A nanobody against a Nocardia DUF6924 domain-containing protein

We began with a nanobody modelled against a DUF6924 domain-containing protein from Nocardia, lying across a helix, a loop and the adjoining strand. All the structures and binding outcomes that follow came from computation, and none was measured.

The target: MLDTVYDDTPLIRTDYSDPARWDMMRRVVTTPNEDECAAYVEFIEDRAYRNLTFDRVLDLVPANFRHRMLIVADAITMNSAELPLLCVDLETDTYGRALRVIAAELHSIENNISIVNMYFSEFIDAADGDEIFRGF

The starting nanobody: EVQLLESGGGEVQPGGSLRLSCAASGFTVSENIMSWYRQAPGKQREWVSVITVSGNTLYAESVKGRFTISRDNAKNTLYLQMSSLRAEDTAVYYCAKYDISEYRTDLYWGQGTLVTVKP

Computed backbone of the complex, before any changes:
């Protein structure tokens, strides 16, 4: 069970097989890009969440959860060159809808959802033909 | 073939109650994440409530304490018990099933049932 509130958008580690890929993903997510944008996330490393599948991710969400989105770094994230993170909509028009977002573009969805500037569906509609969001 | 058939909508006075039903076929309700959505005239569809596979329930802030999502596994049916209804609850209510894959989650929708709360 997650806490009801974190300082920043929660990012849950569910794959523990590759510490170096995890560290690389964290660096990509937290390093400001050319426009000074970075995602604001709190990394959650609880081994009780190891190998957790998406159908069980919503079970982690407590009553009175204060975040509009949560993010999952899973085996697909760690084993793909672009580190595609699973972003889960919690408070917009597609609650429980999920989208793969490459780590370099996580700031785009995280920032805009956190300040209620865009709907999750706008990111879904902008995803590439392989259903991964790589930016606008 | 997944089918979702909502019923139980109608007209009700403010403060009244209604129970919506969603009869499901082609899948088992208790083995899936299920939710209710609603769409008021001229507005975007919005989430109302979800019940997870394990039976945990979550609600939109606007309906907390007034609405209760539940399921009946023997009838393969999802419910929304609505009470203390207000004019702003007027909408078409949709049942939704989540279809989850490694890369995306799709939603399957019913046709909806209209709830009208009279002024």
């Amino acid at each position: 069970m997650l806490d009801t509130v974190y300082d920043d958008t929660p990012l849950i580690r569910t794959d523990y097989s590759d510490p170096a890929r995890w560290d690389m993903m964290r660096r990509v997510v937290t390093t400001p890009n050319e426009d000074e944008c970075a995602a604001y996330v709190e990394f959650i490393e609880d081994r009780a969440y190891r190998n957790l599948t998406f159908d069980r991710v919503l079970d982690l969400v407590p009553a009175n959860f204060r975040h509009r989105m949560l993010i999952v770094a899973d085996a697909i994230t760690m084993n793909s060159a672009e580190l595609p993170l699973l972003c889960v909509d919690l408070e917009t028009d597609t609650y429980g809808r999920a989208l793969r977002v490459i780590a370099a573009e996580l700031h785009s969805i995280e920032n805009n959802i956190s300040i209620v500037n865009m709907y999750f569906s706008e990111f879904i509609d902008a995803a590439d033909g392989d259903e991964i969001f790589r930016g606008f | 073939e997944v089918q979702l058939l909502e019923s139980g909508g109608g007209e009700v006075q403010p403060g009244g109650s209604l129970r919506l039903s969603c009869a499901a076929s082609g899948f088992t309700v208790s083995e899936n994440i299920m939710s209710w959505y609603r769409q008021a005239p001229g507005k975007q569809r919005e989430w109302v409530s979800v019940i997870t596979v394990s039976g945990n329930t979550l609600y939109a802030e606007s309906v907390k304490g007034r609405f209760t999502i539940s399921r009946d596994n023997a009838k393969n049916t999802l419910y929304l018990q609505m009470s203390s209804l207000r004019a702003e609850d007027t909408a078409v209510y949709y049942c939704a099933k989540y279809d989850i894959s490694e890369y995306r989650t799709d939603l399957y929708w019913g046709q909806g049932t209209l709830v009208t709360v009279k002024p």

Numbering runs sequentially along each chain, not by an antibody scheme. At the target's helix, binder I33 and I100 covered F54, D55 and L58, while binder T52 and S54 hydrogen-bonded to D59. Binder Y37, W47, V50 and Y98 gathered around Y95 in the target's loop, and CDR3 ran along the target's strand from R97 to R100. This design was our first lead.

1. We start in CDR1, with I to F at position 33, where isoleucine rested against target D55 and L58. The modelled interface deteriorated sharply. No reliable binding arrangement emerged, so we can only suspect that the rigid ring was too bulky beside the helix. Isoleucine stayed.

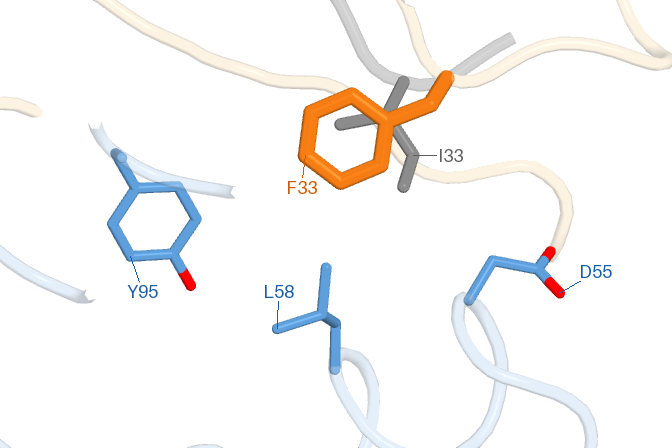
I to F at position 33 near target D55, L58 and Y95, with the old side chain gray, the new one orange and target residues blue. The close-ups each come from a single predicted structure, whose polar contacts are dashed; some don't hold up in repeat predictions, and the text doesn't count them.

2. Next came Y to W at position 98 in CDR3. The tyrosine lay against target Y95 and G96 and hydrogen-bonded to the Y95 backbone. With tryptophan, the modelled interface deteriorated, and tyrosine was retained. The variant could not be placed with confidence; a larger ring without the hydroxyl may have suited this loop poorly.

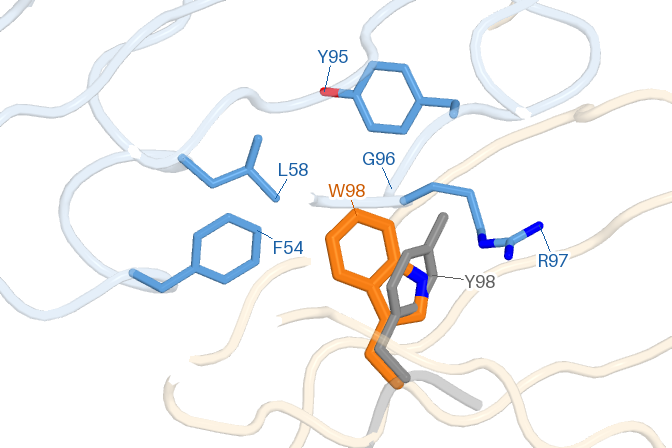
Y to W at position 98, beside target Y95, G96 and R97.

3. Also in CDR3 was T to V at position 105. Threonine touched target F54 and R97, with a backbone hydrogen bond to R97. The modelled interface improved greatly, making this the current lead. Valine kept both neighbours and added packing and a backbone-to-backbone hydrogen bond with target A98, while binder I33 reached F54. Replacing a hydroxyl with a methyl probably suited the aromatic surface without demanding much extra room.

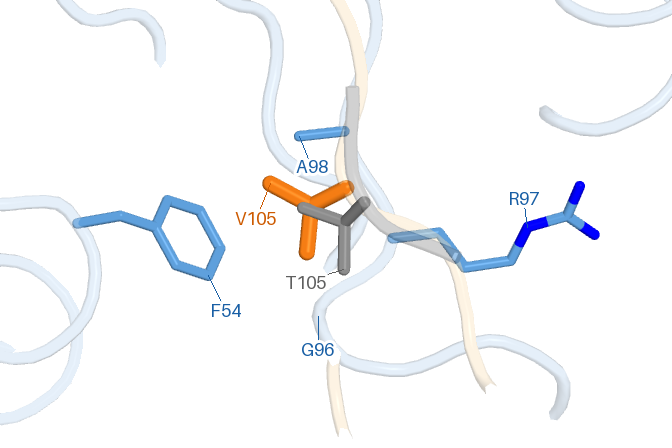
T to V at position 105, among target F54, G96, R97 and A98.

4. Now consider V to S at position 105, replacing the valine that met target F54, R97 and A98. Here the modelled interface deteriorated, so valine remained. Serine hydrogen-bonded to the target's G96 backbone but lost A98, and the backbone bond between binder Y103 and target R100 disappeared. Although binder R104 gained a salt bridge to target E131, a small polar residue seemed to seat CDR3 less well.

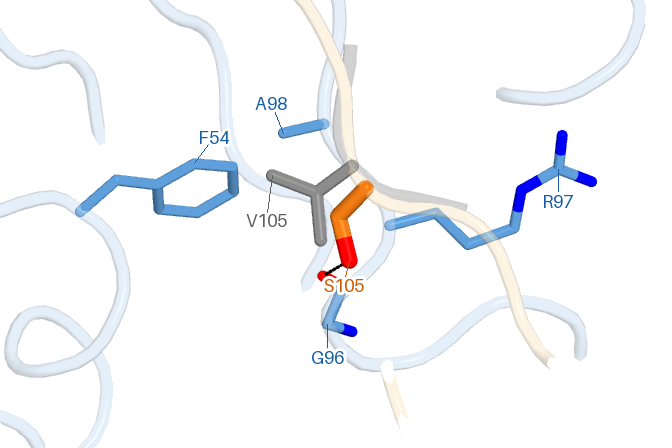
V to S at position 105, with target F54, G96, R97 and A98.

5. In CDR2, N to K at position 56 replaced an asparagine that only grazed target D59. The modelled interface held level, and the current lead stood. Lysine touched D59 and hydrogen-bonded to the target backbone at D59 and V61, but binder T52 lost its packing on D59. Gain and loss may have cancelled.

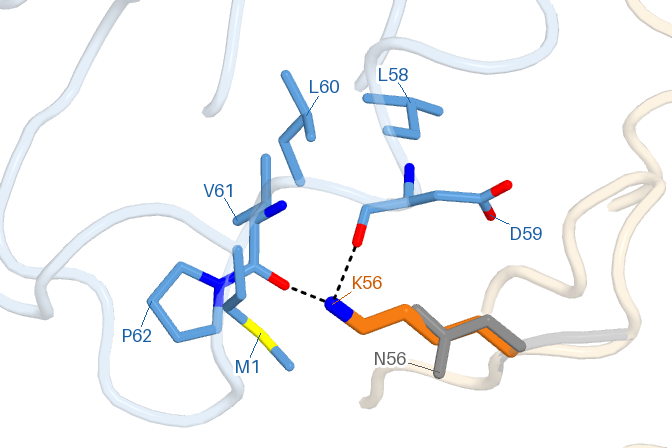
N to K at position 56, near target D59 and V61.

6. This variant combined L to N at binder position 58 with Y to L at position 103. The old leucine touched target V61 and A63; the tyrosine touched target R100 and I132 and paired backbones with R100. Together they improved the modelled interface, and both were carried forward. N58 hydrogen-bonded to the target backbone at V61 and P62, while L103 kept tyrosine's contacts and added target E131. An amide plausibly suited the exposed loop backbone, but this comparison could not divide the credit.

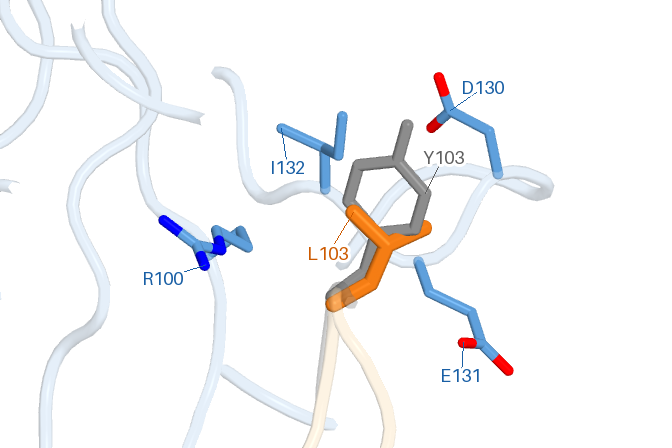
Y to L at position 103, beside target R100, E131 and I132.

7. Then came V to M at position 50, a CDR2 site lying against target Y95. The modelled interface improved, and methionine joined the current lead. It touched target L58 as well as Y95, suggesting that its longer, flexible chain bridged the two hydrophobic surfaces. Elsewhere, binder Q44 gained target D93 and binder L107 gained target R97, while binder K64 lost its hydrogen bond to target N64 and binder D106 its salt bridge to R97.

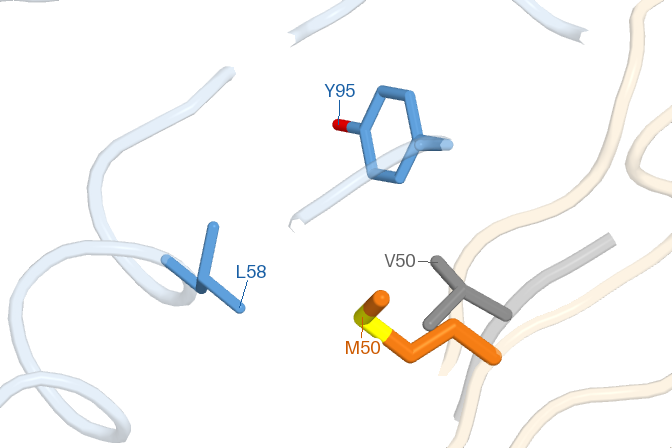
V to M at position 50, with target L58 and Y95.

8. D to R at position 106 reversed the charge of a CDR3 residue that now only brushed target R97. A large deterioration of the modelled interface followed, and aspartate stayed. Arginine did form a salt bridge with target E131, so the new contacts alone do not explain this. Placing a positive charge near R97 may have been costly.

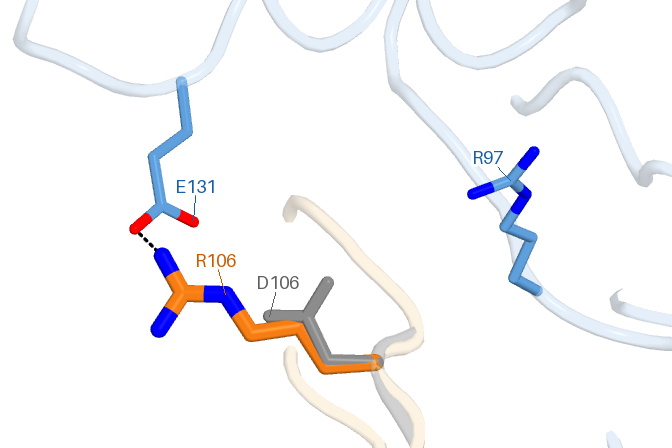
D to R at position 106, near target R97 and E131.

9. With V to L at position 105, we return to the valine against target F54, R97 and A98. The modelled interface deteriorated severely, and the mutation was dropped. There was no dependable placement to inspect. Leucine is also hydrophobic, so its extra length or different branching was the likely difficulty.

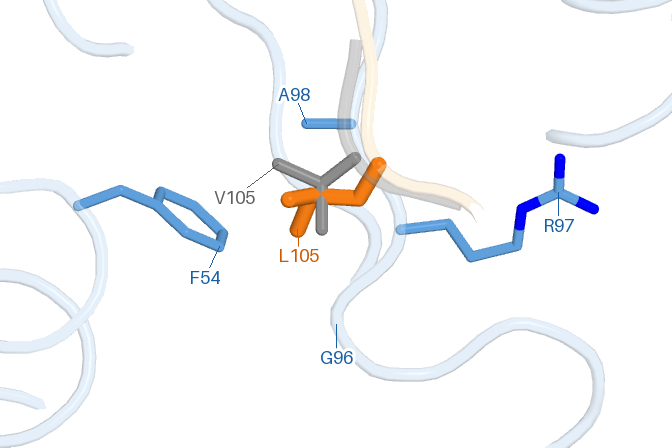
V to L at position 105, among target F54, G96, R97 and A98.

10. N to G at position 56 removed a side chain that, in the current lead, touched and hydrogen-bonded to target D59. This left the modelled interface essentially unchanged, and asparagine was kept. Glycine hardly reached D59, suggesting that the bond was dispensable, perhaps because binder T52 and S54 also engaged that carboxylate.

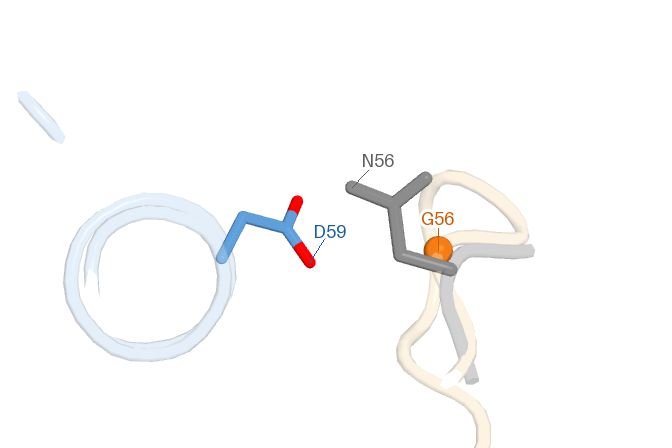
N to G at position 56, beside target D59.

11. In CDR3, E to W at position 102 replaced a glutamate that leaned on target I76 and made a backbone hydrogen bond to target R100. The modelled interface deteriorated, leaving glutamate in place. Tryptophan made the same contacts, so these offer no explanation; possibly the site was too exposed for a large aromatic group.

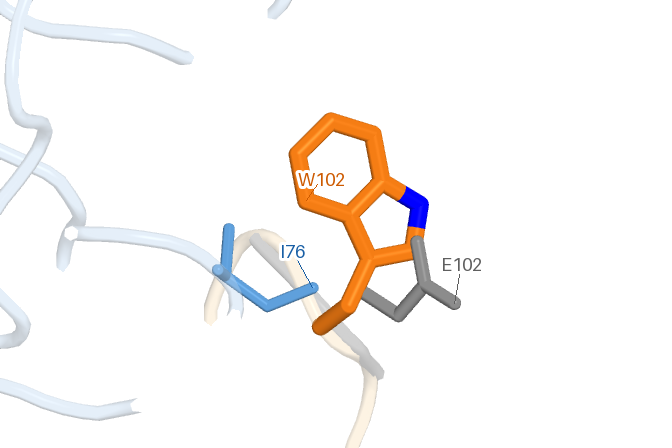
E to W at position 102, next to target I76.

12. N to H at position 56 again changed the asparagine bonded to target D59. The modelled interface neither improved nor deteriorated appreciably, and the current lead remained. Histidine rested on D59 without the hydrogen bond, which, alongside lysine and glycine, pointed to a permissive position.

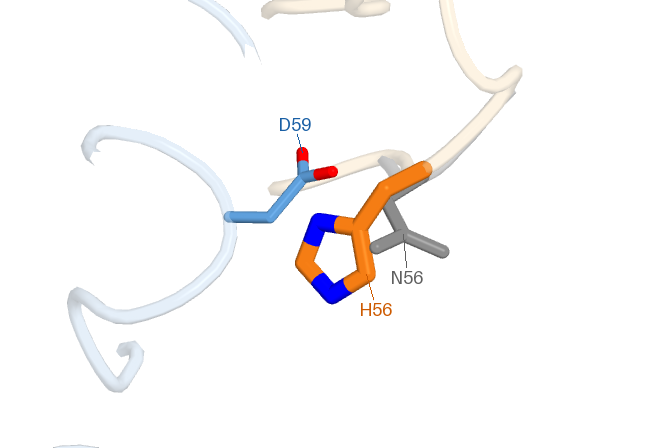
N to H at position 56, beside target D59.

13. Two starting residues returned together: M to V at position 50 and V to T at position 105. Methionine had spanned target L58 and Y95, and valine had met target F54, R97 and A98. The modelled interface deteriorated markedly, and neither reversal was kept. V50 lost target L58, while both T105 and binder I33 lost target F54. Threonine still hydrogen-bonded to the A98 backbone, so reduced hydrophobic packing was the likely cost, though the two shares were not separated.

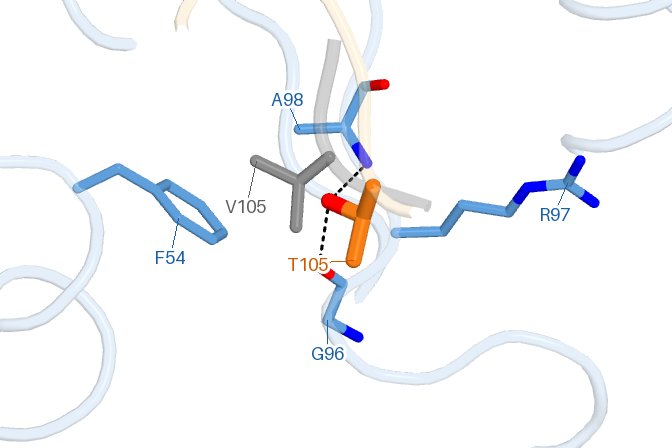
V to T at position 105, with target F54, G96, R97 and A98.

14. Another pair was D to S at position 106 and L to W at position 107. The aspartate skimmed target R97, and the leucine lay against it. The modelled interface deteriorated steeply, and both mutations were discarded. Without a trustworthy arrangement, the cause could have been lost charge, added bulk or both.

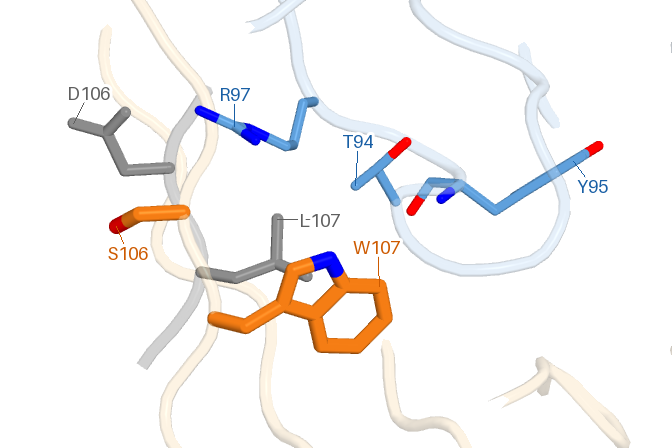
D to S at position 106 and L to W at position 107, near target T94, Y95 and R97.

15. R to F at position 104 exchanged a CDR3 arginine that contacted target I124 and E131. Arginine stayed, because the modelled interface deteriorated greatly. Phenylalanine touched E131 but not I124. It probably lacked both the reach and the positive charge that suited this acidic neighbourhood.

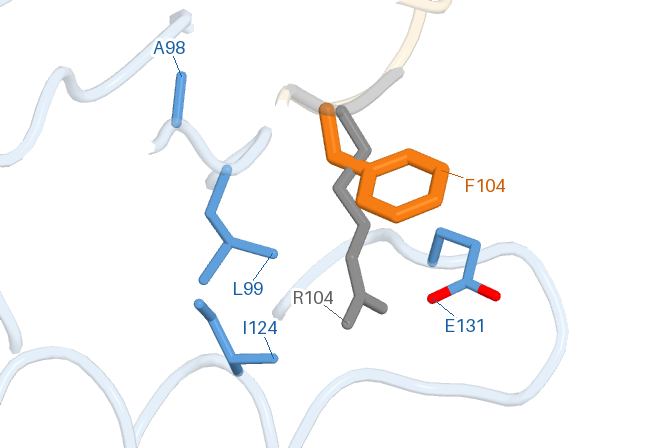
R to F at position 104, near target I124 and E131.

16. Back in CDR2 came V to K at position 53, where valine touched target D55 and made a backbone hydrogen bond to it. The modelled interface was much the same, and valine was retained. Lysine kept the packing, lost the bond and formed no salt bridge, so the nearby opposite charge apparently brought little net benefit.

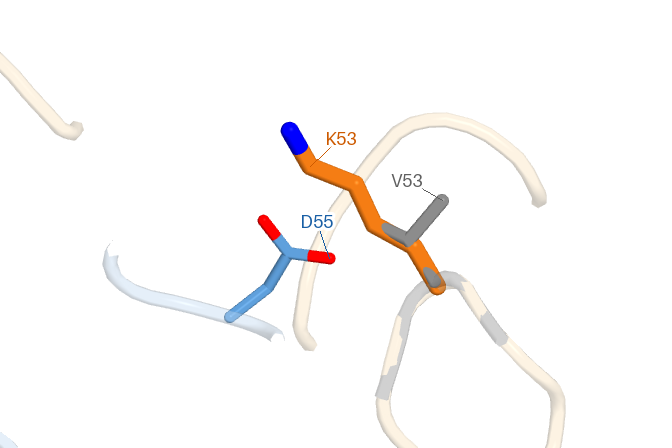
V to K at position 53, beside target D55.

17. L to Y at position 103 restored the original residue where leucine touched target R100 and I132 and paired backbones with R100. The modelled interface held steady, and leucine stayed. Tyrosine made the same contacts. This hinted that asparagine at binder position 58 had supplied the gain in variant 6, although it was never tested alone.

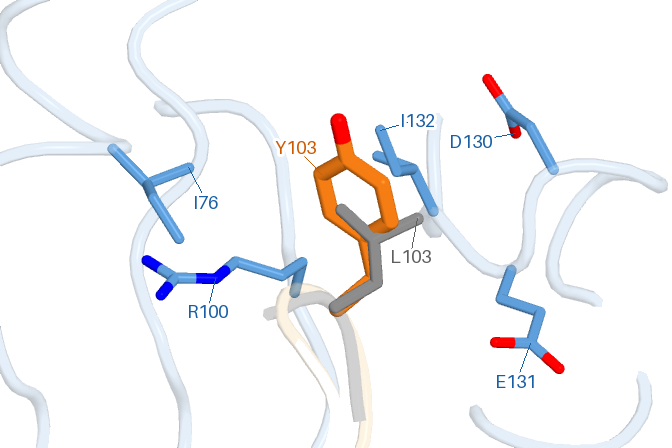
L to Y at position 103, with target R100, E131 and I132.

18. L to W at position 107 was then made by itself, replacing the leucine against target R97. The modelled interface deteriorated sharply, and leucine remained. Again no convincing placement emerged, perhaps because the indole ring crowded the site. Tryptophan alone was thus enough to account for variant 14, leaving the serine's effect unknown.

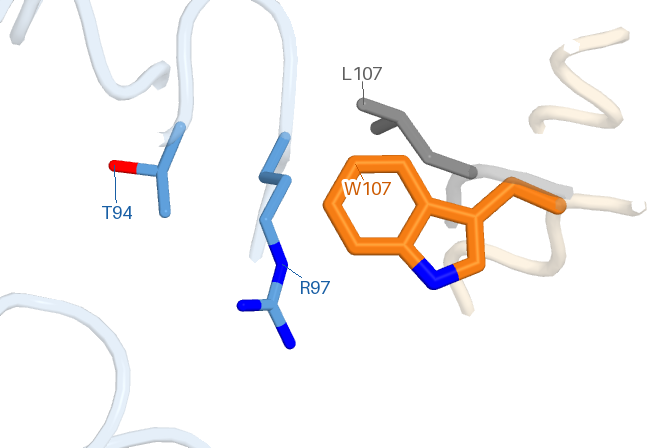
L to W at position 107, near target T94 and R97.

The best design overall carried V to M at position 50, L to N at position 58, Y to L at position 103 and T to V at position 105. Its modelled interface was confidently predicted and greatly improved over the start.

Its sequence: EVQLLESGGGEVQPGGSLRLSCAASGFTVSENIMSWYRQAPGKQREWVSMITVSGNTNYAESVKGRFTISRDNAKNTLYLQMSSLRAEDTAVYYCAKYDISELRVDLYWGQGTLVTVKP

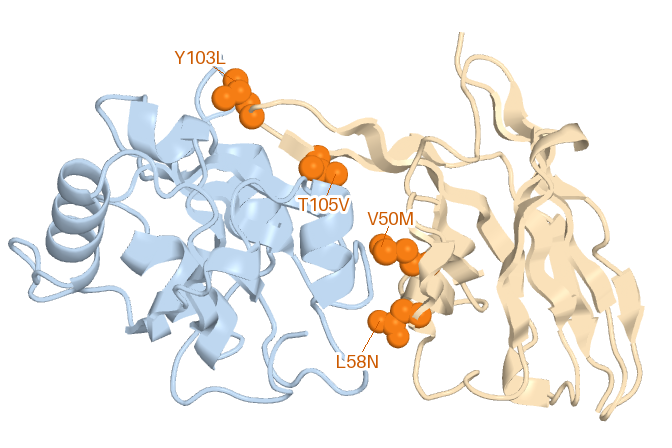
The whole final complex, with the target pale blue, the binder pale orange and side chains that differ from the start as orange spheres.

So what did this target want? The predictions favored hydrophobic side chains of fitting size: compact valine at binder position 105 against target F54 and A98, and methionine at 50 spanning target L58 and Y95. They favored keeping binder I33 on the helix, Y98 at the loop, E102 by target I76, R104 by target I124 and E131, and D106 and L107 near target R97. Backbone pairing along the strand, CDR2 hydrogen bonds to target D59 and framework aromatics around target Y95 completed the interface. Asparagine at binder position 58 may have helped, though it was not among the final design's main contacts, while positions 53, 56 and 103 tolerated the alternatives tried.

The predictions disfavored larger aromatics at binder positions 33, 98, 102 and 107, phenylalanine at 104, arginine at 106, and either a polar or a longer side chain at 105.